Designing a minibinder against a CheR family methyltransferase

The surface to be covered on this Pseudomonadaceae CheR family methyltransferase combines helices, short strands and connecting loops, with charged side chains scattered among nonpolar ones. The binder has 69 residues. All structures here are predictions, and each effect comes from comparing modelled interfaces, with nothing measured.

Target: SSSREPQHFRFLAQWLARRSGPLRCWSAACSSGEEPYSLAMVLAEHASSDWSILASDLSQSVLHKAREAVYPMTDTDAFPPGWLKRHCLRGVGAQDGNFRISQALRERVSFREINLMRPLPQDLEPMDLILLRNVLIYFTADDKRAITARLLQHLRPGGLLLIGHAESVHGFGLPLRGLAPSVFERL

Starting binder: MDREEKEAMGRGGEYQRVFAARRAELVEAYGDTPEVRERLAEIREELLDEAARLREEFPPEVGKDWTVV

Structure prediction before any mutation:
Amino acid sequence: SSSREPQHFRFLAQWLARRSGPLRCWSAACSSGEEPYSLAMVLAEHASSDWSILASDLSQSVLHKAREAVYPMTDTDAFPPGWLKRHCLRGVGAQDGNFRISQALRERVSFREINLMRPLPQDLEPMDLILLRNVLIYFTADDKRAITARLLQHLRPGGLLLIGHAESVHGFGLPLRGLAPSVFERL
Amino acid sequence: MDREEKEAMGRGGEYQRVFAARRAELVEAYGDTPEVRERLAEIREELLDEAARLREEFPPEVGKDWTVV
Repeated sequence: SSSREPQHFRFLAQWLARRSGPLRCWSAACSSGEEPYSLAMVLAEHASSDWSILASDLSQSVLHKAREAVYPMTDTDAFPPGWLKRHCLRGVGAQDGNFRISQALRERVSFREINLMRPLPQDLEPMDLILLRNVLIYFTADDKRAITARLLQHLRPGGLLLIGHAESVHGFGLPLRGLAPSVFERL
Repeated sequence: MDREEKEAMGRGGEYQRVFAARRAELVEAYGDTPEVRERLAEIREELLDEAARLREEFPPEVGKDWTVV
């Protein structure tokens, strides 16, 4: 499971077990990369087929950190057994006390600067899964609806939208069906 | 598995392609049933563990400040 919002990643593990075919995923407010790499570990552990992750944020400084994928070893205290060994490297010398996400996972995550308040890039591929977590709290209700509507244009029917636990898309009139708390399927 | 295949799994993490092939074989033979999915979960864990063991024997090139866990 994931170290950040474990009920979402437990839901995803079950959902992934029932799916086939390549998966395109989007972490739409990825910050310094913890979310897309936690998702990458879940996909490596549970996906039945190939997958890739687009990770985006407005801040170039956090995207630089996310691309390096280096974090304090204390962040691994919540890792499921075996995941550190399977998915990470241990720091030595100048990197003592840190870990790094493996190249096998890093190669599957691409990073782009995307401003959710603007029209989205036209070259985005259709997604099977979008995480839009812990960012909507910064926006007005009208802006939340507009952001969500734009993202849904890039989510395939039957695909999932996951939002933060303190956030809601109810009442926006969007083609979404709730499957679990903060987990929605696009109709 | 011969030495070249073991090196590829260790250095390159080729577990997902091997898993996809095994899934295709089981689903073709028995269908996409809960029992097949449970067996595939076991196979996935075995492959992940094998790749991790092979990574120790055939480590990826990782730079001077990193080593396998």

The binder's second helix lies along target residues 44 to 51, its third meets the target's E45, H46, K85 and R86, and its tail follows the strand containing L89 and R90. Each step is made on the best design so far and compared with it.

1. Changing Q to W at position 16 and E to A at position 45 is computed to be favorable, and both changes are kept. On the binder's second helix, Q16 touches the target's W51 and hydrogen-bonds to R108, whereas W16 rests against S49 and D50. Binder position 45 gives up its salt bridge to the target's R86, while binder E61 gains one to R106 and contact with L89. These gains may outweigh the losses.

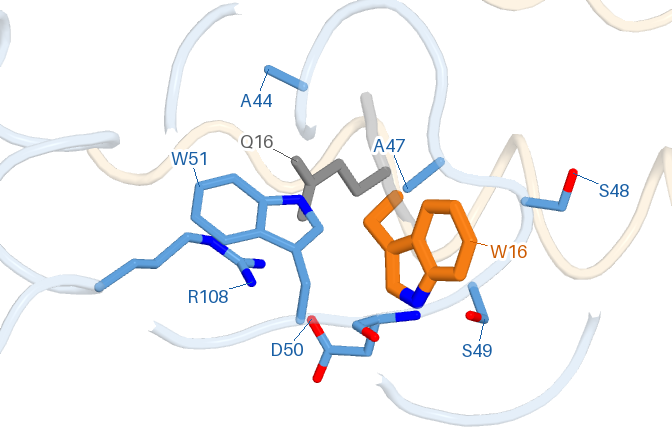
Q to W at position 16 near target S49, D50, W51 and R108, with the old side chain gray, the new one orange and target residues blue. Throughout, dashed lines are the polar contacts of just the one model drawn; some don't hold up in repeat predictions, and the text doesn't count them.

2. E to A at position 61 with V to T at position 68 is computed to be unfavorable. In the binder's tail, E61 lies against the target's L89, S102 and Q103 and pairs with R106, while V68 only grazes the strand. The variant cannot be placed reliably, but losing the acidic side chain is a plausible cause.

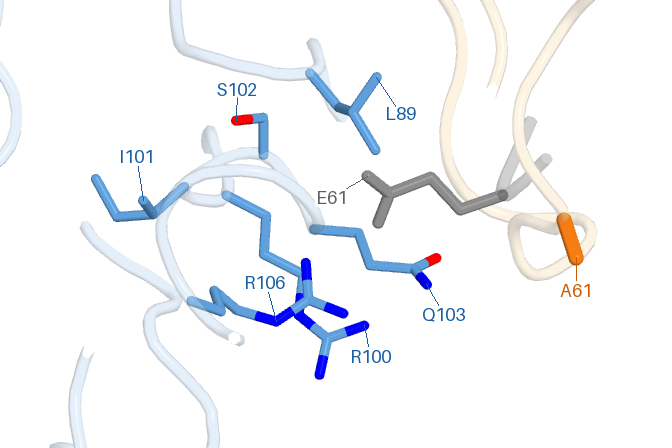
E to A at position 61, with target L89, S102, Q103 and R106.

3. Replacing D with S at position 65 and T with L at position 67 is computed to be strongly unfavorable. The original tail residues form backbone hydrogen bonds with the target's V92 and R90, respectively. Side chains can influence such pairing (threonine suits an extended chain), though the variant's pose is too uncertain to show what happens.

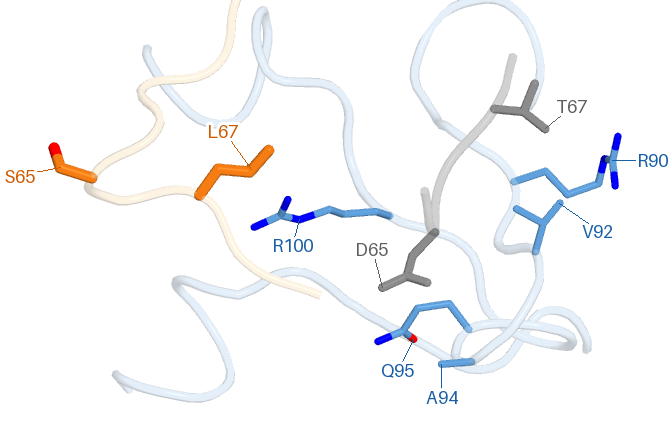
D to S at position 65 and T to L at position 67, laid onto the earlier pose by target R90, V92 and Q95.

4. G to V at position 10 and A to R at position 41 are together computed to be favorable, and both carry forward. V10, in the binder's first helix, just reaches the target's A104, and position 41 has no lasting contact before or after. Binder G13 gains a backbone hydrogen bond to the target's R108, so the benefit may be indirect.

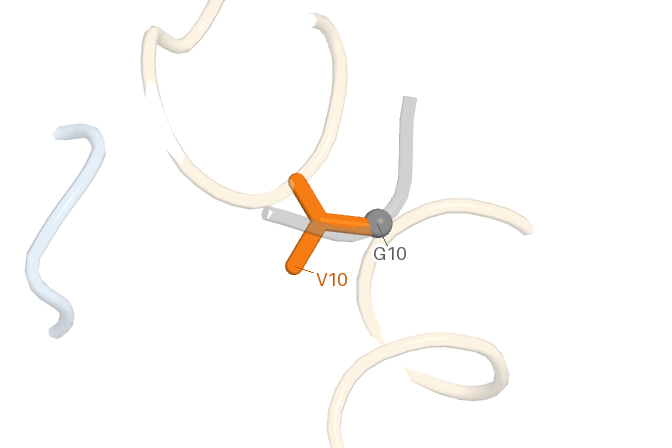
G to V at position 10, with no target residue near enough to draw.

5. For A to S at position 8 with R to K at position 44, the computed effect is unfavorable. Position 8 stays off the interface. On the binder's third helix, R44 hydrogen-bonds to the backbone of the target's E45 and A47 and touches H46. K44 keeps the A47 bond and still touches E45, but loses the rest. Binder G13 also lets go of R108.

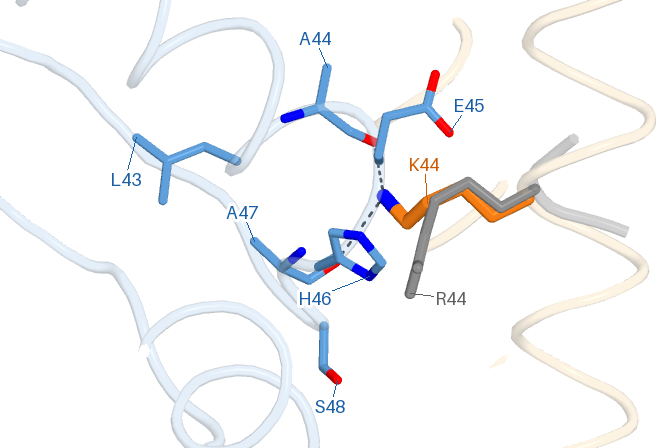
R to K at position 44, with target E45, H46 and A47.

6. Changing E to D at position 61 and W to D at position 66 is computed to be strongly unfavorable, leaving no dependable pose. Binder W66 nestles among target residues including V70, L89, R90, F99 and R100, a surface that a small, charged aspartate would probably cover poorly. The shorter acid at binder position 61 may also struggle to reach the target's R106.

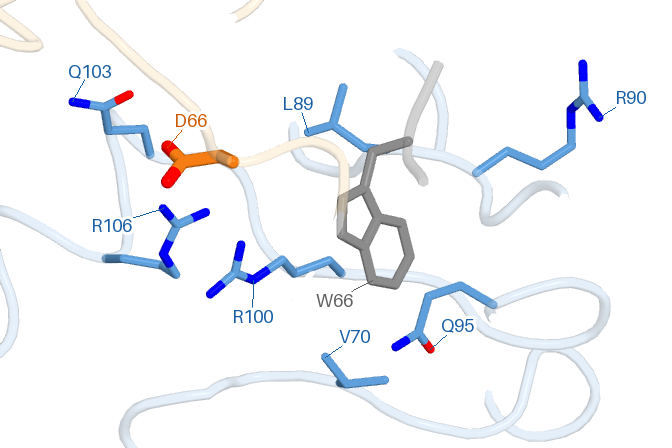
W to D at position 66, laid onto the earlier pose by target V70, L89, R90 and R100.

7. R to K at position 23 with A to L at position 52 is computed to be unfavorable. Binder position 23 remains marginal. On the third helix, L52 presses against the target's K85 and R86, which alanine only brushes. Binder D49 loses its salt bridge to R86, among other losses, suggesting that the added bulk disturbs its neighbors.

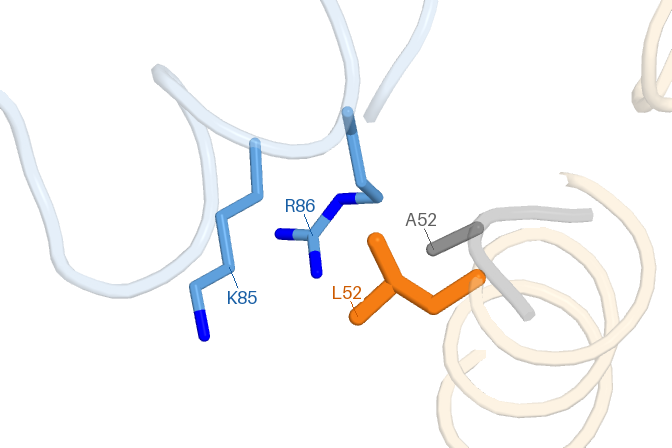
A to L at position 52 by target K85 and R86, with the old binder laid onto the new pose.

8. The computed effect of L to F at position 48 and R to P at position 55 is unfavorable. Binder F48 keeps leucine's contacts with the target's R86 and H87 but trades E45 for A44, and binder Y15 loses its hydrogen bond to A44. P55 cannot replace arginine's bond to the target's R86 backbone, and proline may also distort the third helix.

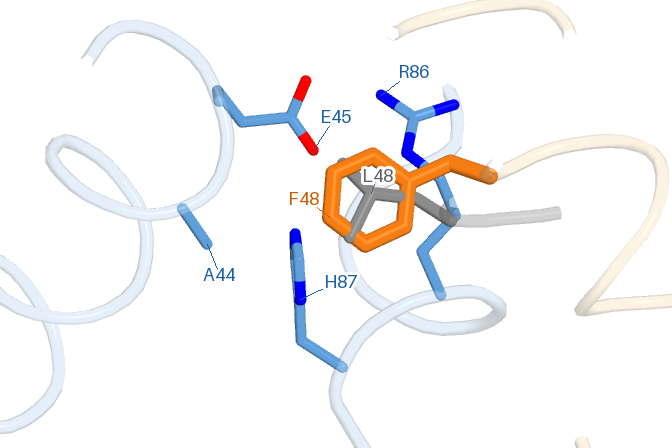
L to F at position 48, with target A44, E45, R86 and H87.

9. F to R at position 19 with V to A at position 69 is computed to be strongly unfavorable. Binder position 19 loses a faint contact with the target's S48. At the tail's tip, V69 fits against the target's L84, K85, L89 and R90, while alanine reaches only the leucines. Thinner packing there may contribute, as may the contacts lost by binder G13 and R44.

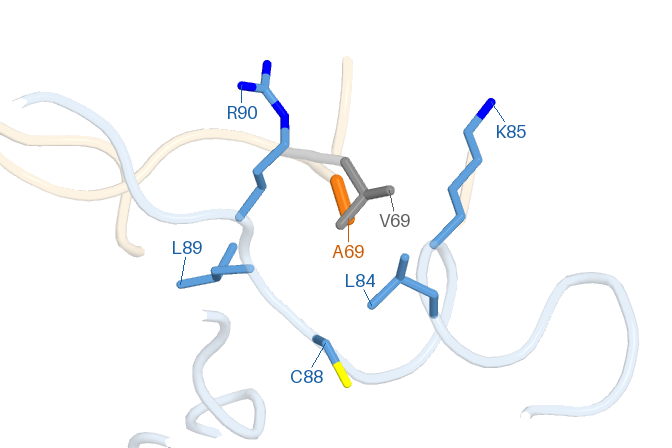
V to A at position 69, with target L84, K85, L89 and R90.

10. On its own, P to S at position 59 is computed to be favorable, and it is kept. Neither loop residue touches the target consistently. However, binder R55 now meets the target's L89 and binder E61 gains a salt bridge to R100, although the G13 bond to R108 goes. A more flexible loop may let the tail settle differently.

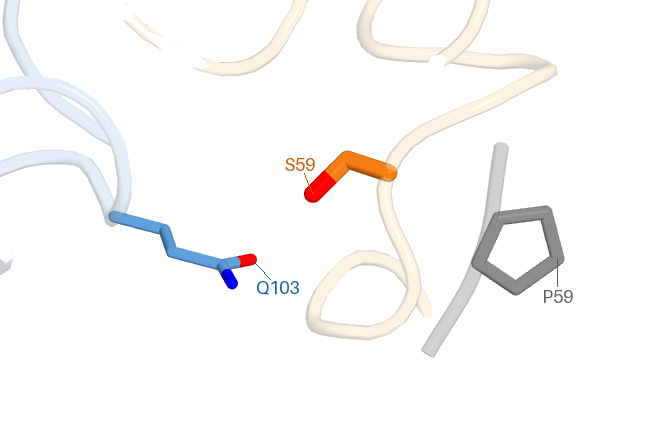
P to S at position 59, with target Q103.

11. Changing E to W at position 61 and K to M at position 64 is computed to be strongly unfavorable. Binder position 64 skims the target's V92 either way. W61 touches only the target's Q103, giving up the salt bridges to R100 and R106, the Q103 hydrogen bond and the L89 contact. A neutral ring seems ill suited to this basic patch.

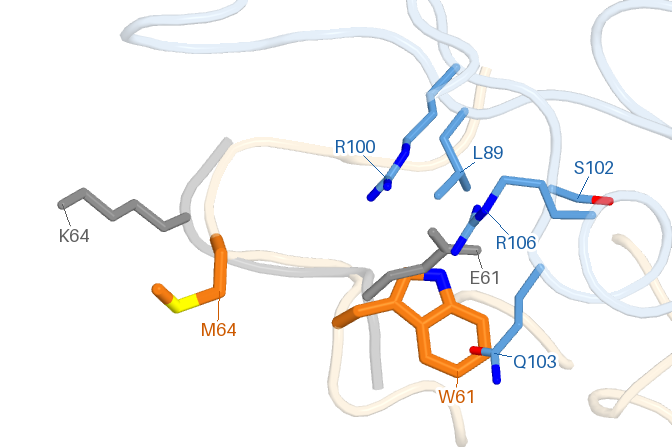
E to W at position 61 and K to M at position 64, with target L89, R100, Q103 and R106.

12. A to Q at position 52, made alone, is computed to be unfavorable. Like leucine, glutamine increases contact with the target's K85 and R86 without benefit. Since polar and nonpolar replacements both fare worse, size is the likelier problem.

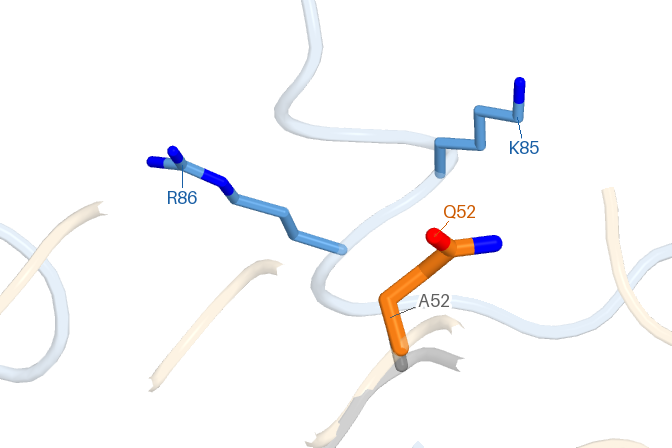
A to Q at position 52, with target K85 and R86.

13. R to Q at position 37 with E to F at position 61 is computed to be strongly unfavorable. Binder position 37 loses only a glancing contact with the target's A17. F61, like tryptophan, retains just the target's Q103, again pointing to a need for negative charge.

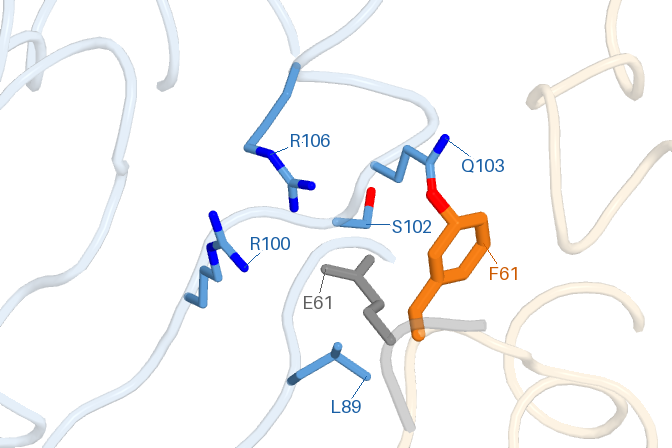
E to F at position 61, with target R100, Q103 and R106.

14. W to A at position 16 with S to D at position 59 is computed to be roughly neutral, and neither is kept. Binder A16 loses tryptophan's hold on the target's S49 and barely meets D50 and R108. Binder D59 brushes L89 and Q103, while E61 releases Q103. Either the ring matters little or the changes offset each other.

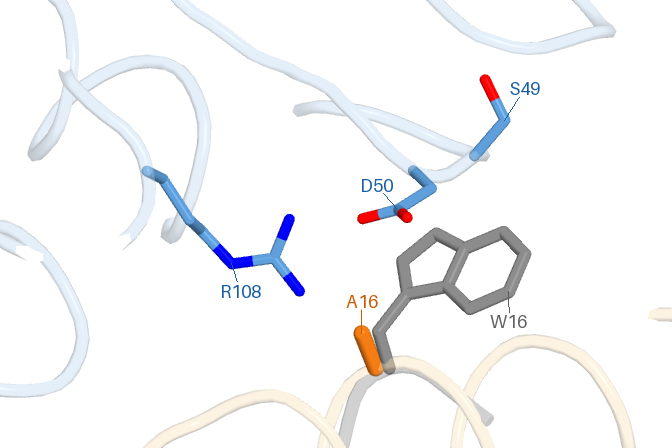
W to A at position 16, with target S49, D50 and R108.

15. W to I at position 16 with R to K at position 44 is computed to be favorable, and both are kept. Binder I16 retains contact with the target's D50, and binder K44 hydrogen-bonds to the backbone of A44 and A47. Binder R11 gains a backbone bond to R108, while E61 loses R100. Lysine also appeared in the unfavorable step 5, so its effect may depend on context, and neither change can be credited alone.

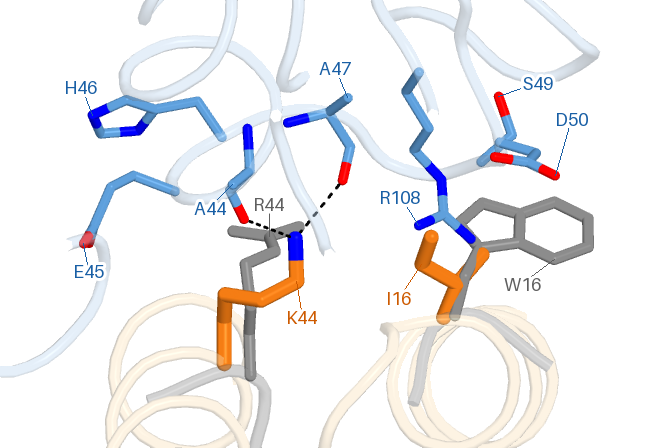
R to K at position 44 and W to I at position 16, with target A44, E45, A47 and D50.

Step 15 gives the best design overall, combining the changes retained from steps 1, 4, 10 and 15. Its interface is confidently modelled and computed to be far more favorable than the starting one.

Final binder: MDREEKEAMVRGGEYIRVFAARRAELVEAYGDTPEVRERLREIKAELLDEAARLREEFSPEVGKDWTVV

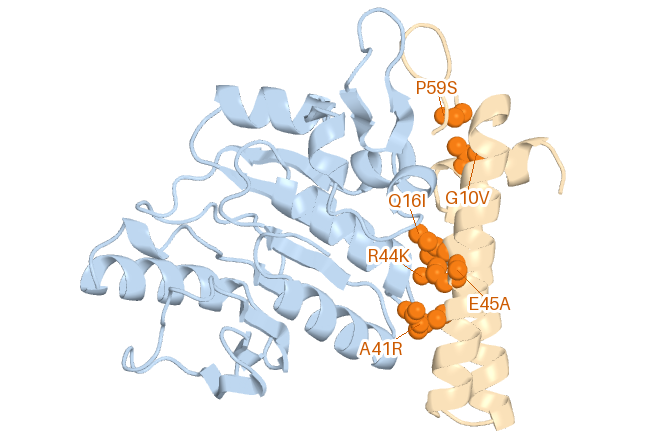
The final complex, with the target pale blue, the binder pale orange and side chains that differ from the start as orange spheres.

The predictions favor a binder whose tail pairs with the target's strand through D65 and T67, with a large aromatic at 66, valine at 69 and glutamate at 61 facing the target's R106. Most of this evidence comes from paired changes, so individual roles are inferred. On the third helix, the favored design sets L48 and D49 against the target's R86, with R55 and a basic residue at 44 bonding to the target's backbone. Binder position 16 accepts varied side chains, while the isolated changes support alanine at 52 and serine over proline at 59. The predictions argue against bulk at 52, aromatics at 61, proline at 55 and smaller side chains at 66 or 69.